The target is a bacterial cupin domain-containing protein.

Target sequence (residues named without a prefix): METKFYPQREMIFTKHPVFDNVKAAMFITSKEANMACVCLIEIAPGSETPIHKHEEQADSVFVVQGHGETYVNGSWQPIEPGDYLYIPVQGEHGTRNTGTEPLRLFVHHSPPLV

Starting antibody Fv (heavy chain H:, light chain L:, each numbered sequentially): VH: QVQLQESGPGLVKPSETLSLTCTVSGFSLKSSWLHWVRQAPGKGLEWLGVIFYRGKKNYNTPFTSRLTISVDTSKNQFSLKLSSVTAADTAVYYCAYMADFRLKHWGQGTLVTVSS VL: EIVLTQSPDFQSVTPKEKVTITCRASQSVEIFLHWYQQKPDQSPKLLIKHAYQLHSGIPSRFSGSGSGTDFTLTINSLEAEDAATYYCQQRWNQRITFGQGTKLEIK

Structure prediction before any mutation:
Amino acid sequence: METKFYPQREMIFTKHPVFDNVKAAMFITSKEANMACVCLIEIAPGSETPIHKHEEQADSVFVVQGHGETYVNGSWQPIEPGDYLYIPVQGEHGTRNTGTEPLRLFVHHSPPLV
Amino acid sequence: QVQLQESGPGLVKPSETLSLTCTVSGFSLKSSWLHWVRQAPGKGLEWLGVIFYRGKKNYNTPFTSRLTISVDTSKNQFSLKLSSVTAADTAVYYCAYMADFRLKHWGQGTLVTVSS
Amino acid sequence: EIVLTQSPDFQSVTPKEKVTITCRASQSVEIFLHWYQQKPDQSPKLLIKHAYQLHSGIPSRFSGSGSGTDFTLTINSLEAEDAATYYCQQRWNQRITFGQGTKLEIK
């Protein structure tokens, strides 16, 4: 497998298959790699990924832009650019955009979700 | 382990309301999406709708006027009501738990026959 | 509404053959297409998630491929227990649709 390079201007966000008003740019899936899948997600102002969990994946999440709250360890915590979350397998989590600009997250799932 | 079990009457008269309950265990309702799917005898799978534990719902378009899906978190139960039934509503009814975008766990199904 | 069209509707197959089933979506669902197996009088069972990921516990003779609108389920070296009806399923825009099904029978 060769190195994958995704210039910002060439990134394509498409509709998230599950969550309303959420977009995703998929970089790496299980088709390309077996260790992790990698994407950006964007949550529109006033929208959210509802609380959910993954039966087999741990999540590594980095806040790229925007402001909101994340559900971790039973409570909502504010988030801002530069924040990081590690969500273990079976960890309940969700993220909501409480700001006025898109909330952008850089996300790994290990092993690959998709 | 995740388990789902449908229950309800096996026979319903035309024009009446079909009423089913799905009892669930082995997962948290606050992070769960529960679907109802049916299959008429000899036919394919037909999605009816979904409910999220806080009452957010989405119904398949042909059923929006007749279908109600609800949740009772105190009993770990999801319910389906389909009003004004006809023979075309005769089917095996399944509840199914969605994990990560696909229907991973299914109940055994319960046959409901609509007959006079 | 996104329509999923499977081909063939029915196929009579011989053990150890390679079997290919296709699913065509009326519009792109990217990789969010899943495959289920249903044996008579049983509930459906997940086989393949996200077009090509084998579900835990499913034999390696099953594989999936495709993206966008055209998807394939392949059974390499068919076994008698694989006689069943197979469905593709998508979940785009919060609504689920299934393909009409493909029934495999042993010759």

Every structure and outcome here reflects a prediction model's view of the interface, and none comes from an experiment.

## Mutant 1

H:tyrosine 97 changes to arginine and H:phenylalanine 101 to tryptophan. The tyrosine grazes Lys53 and Glu55, while the phenylalanine nestles against His16, Val18, Leu113 and Val114. The mutant ranks worse than the start. It has no reliable pose; tryptophan may overfill this largely hydrophobic patch, but either change could be responsible.

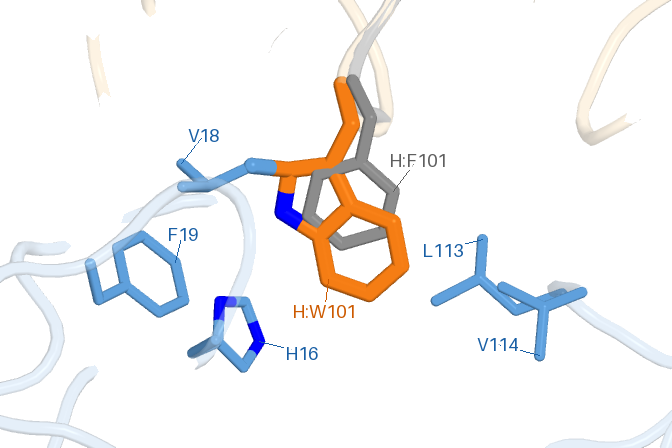
H:phenylalanine 101 to tryptophan near His16, Val18 and Leu113, with the old side chain gray, the new one orange and target residues blue. Each close-up shows one of several predicted models, with close polar atoms joined by dashes; the text goes by what most predictions agree on, which may be fewer bonds.

## Mutant 2

H:lysine 104, salt-bridged to Glu55, changes to arginine, and L:isoleucine 31, resting on Val114, to aspartate. Predicted binding is reduced. The placement is too uncertain to show which change matters.

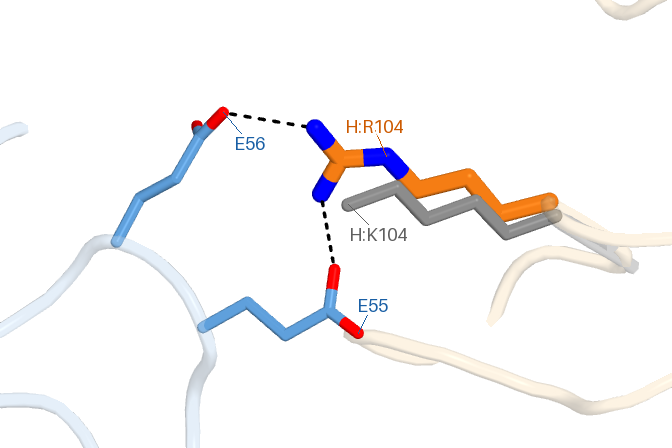
H:lysine 104 to arginine beside Glu55 and Glu56.

## Mutant 3

In CDR-L2, L:tyrosine 52 changes to serine and L:glutamine 53 to glutamate. The tyrosine hydrogen-bonds to Thr29 and lies against Ser30 and Lys31; the glutamine hydrogen-bonds to Ser30 and the Val114 backbone. The pair is predicted to be harmful. No dependable pose emerges, but losing a ring and a hydrogen-bond donor could explain the result.

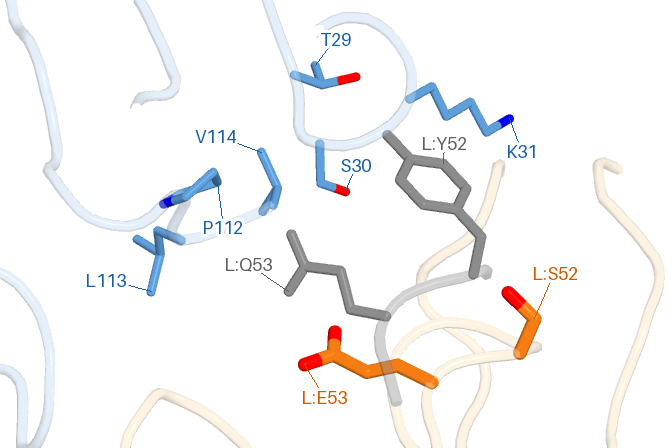
L:tyrosine 52 to serine and L:glutamine 53 to glutamate near Thr29, Ser30, Lys31 and Val114.

## Mutant 4

The changes are H:phenylalanine 101 to lysine, L:glutamate 30 to glutamine, L:tyrosine 52 to phenylalanine and L:asparagine 93 to glutamate. The old residues touch the Val18 patch, Thr14, Thr29 through Lys31, and Lys15, respectively. This is a poorer predicted binder, with an uncertain pose. Burying a charge in the hydrophobic patch is one possible cause among several.

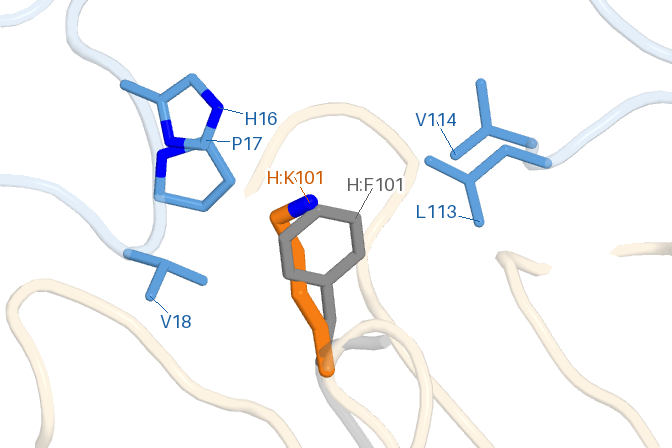
H:phenylalanine 101 to lysine near His16, Val18, Leu113 and Val114.

## Mutant 5

In CDR-H3, H:tyrosine 97 and H:aspartate 100 both change to asparagine. The tyrosine brushes Lys53 and Glu55; the aspartate hydrogen-bonds to His54 and touches Leu113. Predicted affinity decreases. The new contacts are unresolved; His54 may prefer a charged partner, although neither change is isolated.

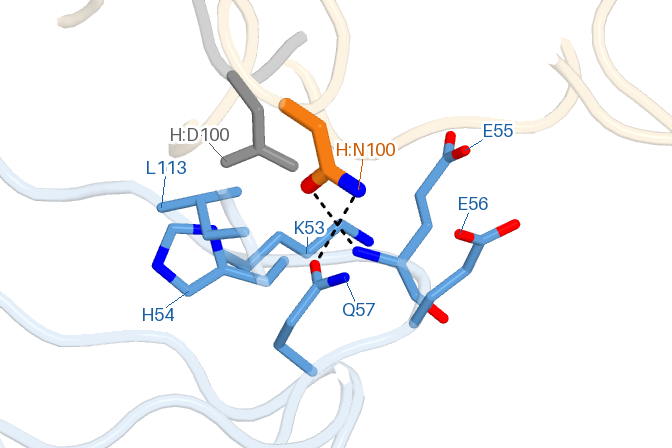
H:aspartate 100 to asparagine near His54, Glu55 and Leu113.

## Mutant 6

L:glutamine 53, partner to Ser30 and Val114, changes to phenylalanine. The design ranks worse, so the start remains the best design so far. The complex cannot be modelled with confidence, but the bulky ring's inability to supply glutamine's hydrogen bonds is a likely cause.

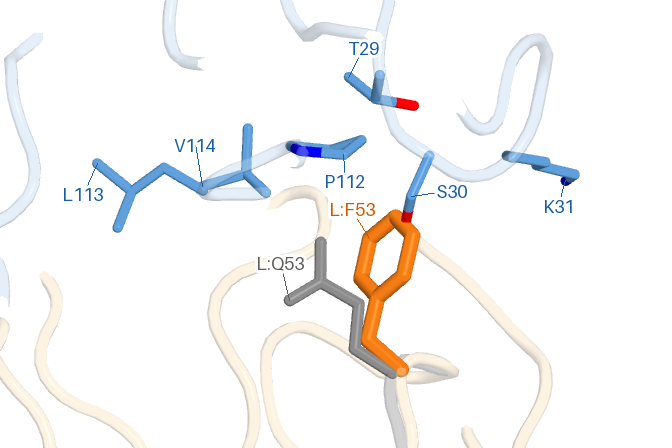
L:glutamine 53 to phenylalanine, overlaid on the earlier design's pose near Ser30 and Val114.

## Mutant 7

L:isoleucine 31, against Val114 in CDR-L1, changes to aspartate alone. Predicted binding is improved, and the change is kept. The aspartate forms a salt bridge with the target's Lys31, a plausible source of the gain, though heavy-chain contacts also shift. In hindsight, H:Arg104, alone or in combination, is the likely liability in mutant 2.

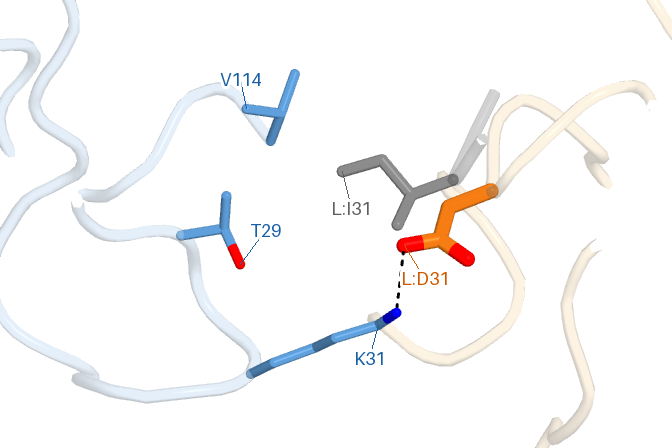
L:isoleucine 31 to aspartate near Thr29, Lys31 and Val114.

## Mutant 8

In CDR-H1, H:glycine 26 changes to alanine and H:serine 31 to tyrosine. The glycine backbone hydrogen-bonds to Lys53; the serine touches Ile51 and His52 and hydrogen-bonds to Glu92. Predicted binding is essentially unchanged, and neither is kept. Alanine makes no lasting contact, while tyrosine lies against Ile51, Tyr71 and Glu92, so packing may offset lost hydrogen bonds.

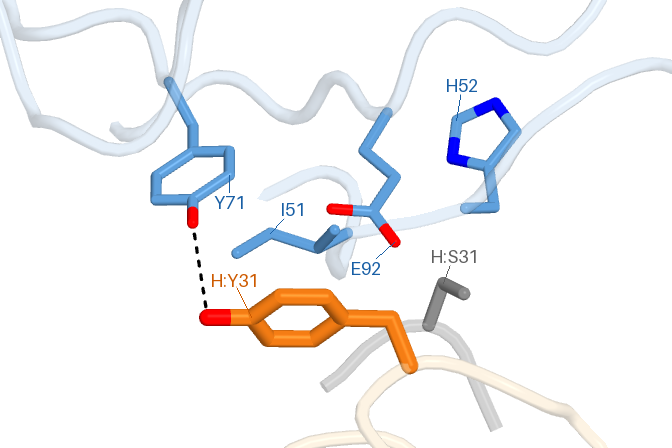
H:serine 31 to tyrosine among Ile51, His52, Tyr71 and Glu92.

## Mutant 9

H:serine 31, hydrogen-bonded to Glu92, changes to isoleucine. H:aspartate 100, now touching His54 and hydrogen-bonded to the Glu55 backbone, changes to leucine. The mutant ranks far worse and has no trustworthy pose. Hydrocarbon side chains may strand polar partners, outweighing any relief of the aspartate's repulsion from Glu55 and Glu56.

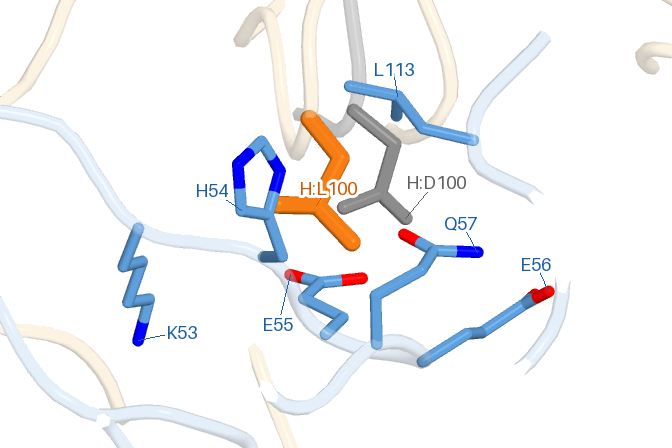
H:aspartate 100 to leucine, overlaid on the earlier design's pose near His54, Glu55 and Glu56.

## Mutant 10

L:tryptophan 92, lying against Pro17 in CDR-L3, changes to glycine. Predicted affinity decreases. Glycine holds no contact, suggesting that the ring's packing on proline is useful in this setting.

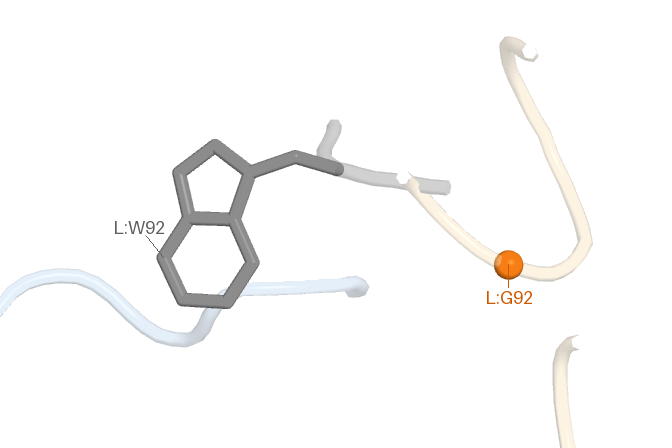
L:tryptophan 92 to glycine, with the old binder overlaid on the new pose and no target residue close enough to draw.

## Mutant 11

H:arginine 102, hydrogen-bonded from CDR-H3 to the Leu113 backbone, changes to valine. This ranks better and becomes the best design so far. Valine has no persistent target partner, so the contacts do not explain the gain.

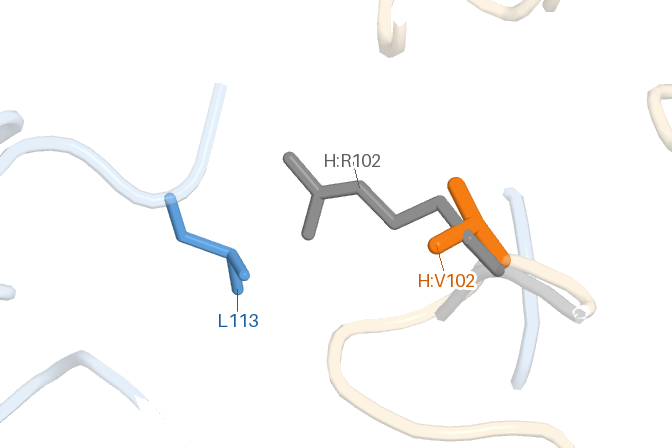
H:arginine 102 to valine beside Leu113.

## Mutant 12

L:histidine 55, which skims Glu56, changes to tyrosine, and L:arginine 91, resting on Val18, to isoleucine. Together they are predicted to be harmful. Tyrosine still only skims Glu56, and isoleucine scarcely reaches Pro17 and Val18. Looser packing there may contribute.

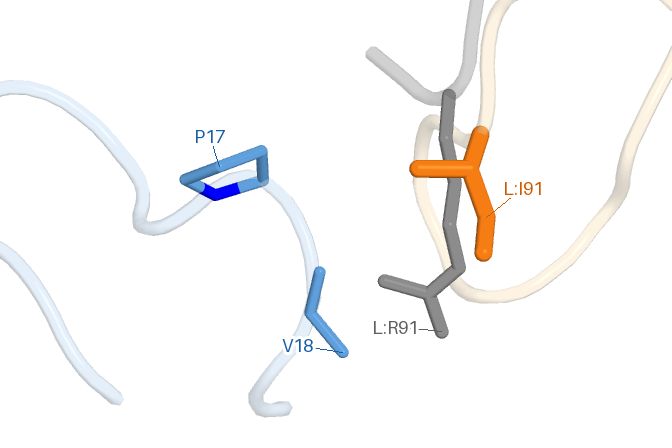
L:arginine 91 to isoleucine beside Pro17 and Val18.

## Mutant 13

H:phenylalanine 27, marginally touching Lys53, changes to aspartate, and H:phenylalanine 52, against Pro50 in CDR-H2, to tyrosine. The result is a better predicted binder, and both carry forward. Aspartate salt-bridges to Lys53 despite nearby Glu55; tyrosine retains Pro50 and hydrogen-bonds to the Ile51 backbone. Either added polar contact could help.

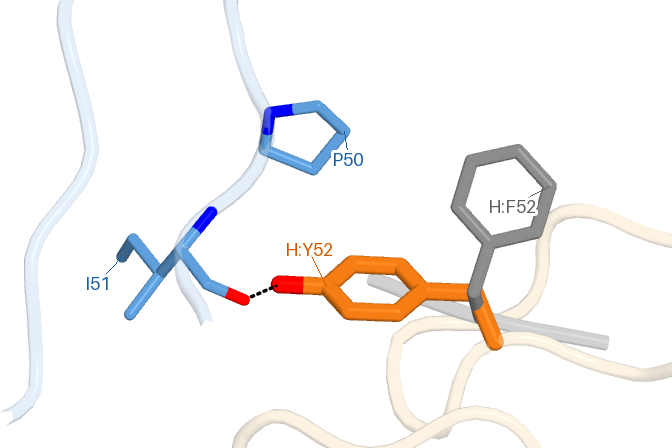
H:phenylalanine 52 to tyrosine beside Pro50 and Ile51.

## Mutant 14

L:aspartate 31, by now only brushing Lys31, returns to isoleucine, and L:phenylalanine 32, against Pro17, changes to methionine. Predicted affinity increases, and both are kept. Isoleucine meets Thr29 and Val114, while methionine spans Pro17 and Val114. With the earlier salt bridge already gone, nonpolar packing may serve this loop better.

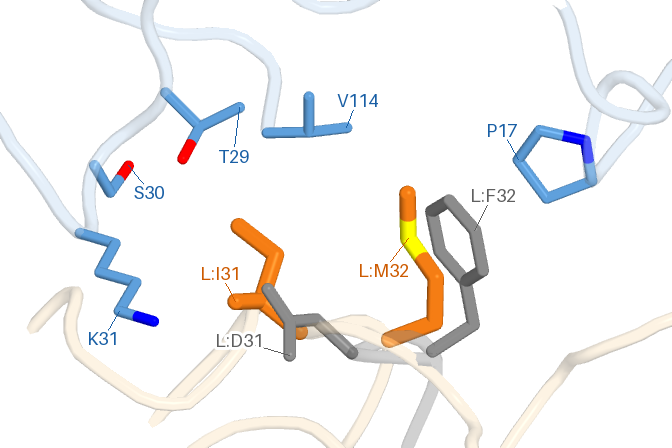
L:aspartate 31 to isoleucine and L:phenylalanine 32 to methionine near Pro17, Thr29, Lys31 and Val114.

## Mutant 15

The changes are H:aspartate 27 to phenylalanine, H:serine 28 to arginine, H:asparagine 58 to lysine and L:tryptophan 92 to glycine. The aspartate pairs with Lys53 and the tryptophan touches Pro17; the others lack stable contacts. Predicted binding is improved, and all are kept. Of the new residues, only H:Arg28 engages the target, lying along Ile51 and salt-bridging to Glu92. That may outweigh the lost contacts, but its share is untested, and the glycine ranks worse alone in mutant 10.

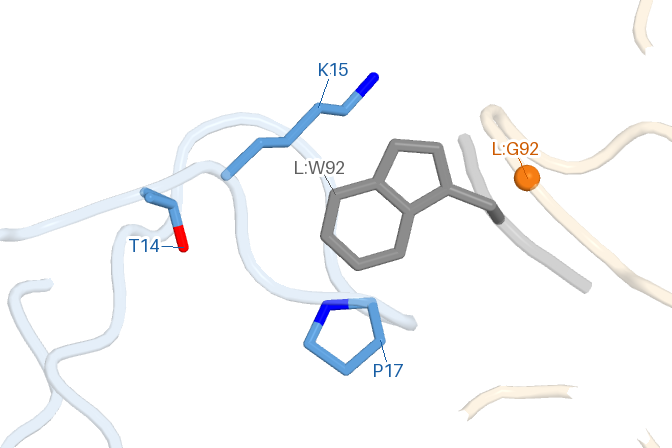
L:tryptophan 92 to glycine with Thr14, Lys15 and Pro17.

## The resulting design

Mutant 15 is the best overall, ranking far better than the start, with a confidently predicted interface.

Its sequence: VH: QVQLQESGPGLVKPSETLSLTCTVSGFRLKSSWLHWVRQAPGKGLEWLGVIYYRGKKKYNTPFTSRLTISVDTSKNQFSLKLSSVTAADTAVYYCAYMADFVLKHWGQGTLVTVSS VL: EIVLTQSPDFQSVTPKEKVTITCRASQSVEIMLHWYQQKPDQSPKLLIKHAYQLHSGIPSRFSGSGSGTDFTLTINSLEAEDAATYYCQQRGNQRITFGQGTKLEIK

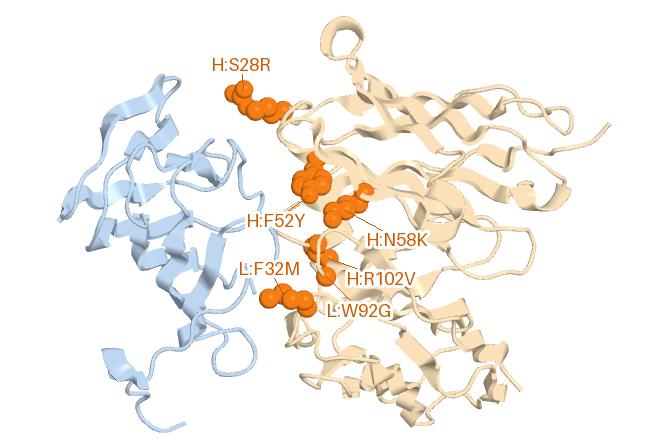
The final complex, with the target pale blue, the binder pale orange and side chains that differ from the start as orange spheres.

## What the target wants

The predictions favor hydrophobic packing surrounded by matched polar contacts. The aromatic H:Phe101 and H:Trp33 cover Val18 and Phe19, while the nonpolar L:Ile31 and L:Met32 meet Val114. Hydrogen-bonding side chains suit L:Gln53 at Ser30, H:Asp100 at His54 and H:Tyr52, which now reaches Asp20. Positive residues complement the target's acids: H:Arg28 at Glu92, H:Lys56 at Asp20, and H:Lys104 at Glu55 and Glu56.

Single changes favor valine over arginine at H:102 and argue against phenylalanine at L:53 or removing L:Trp92 alone. Less certainly, since they come from combined changes, the predictions also disfavor tryptophan or lysine at H:101, arginine at H:104, replacing L:Tyr52 or L:Arg91, and especially aliphatic side chains at H:31 and H:100 together.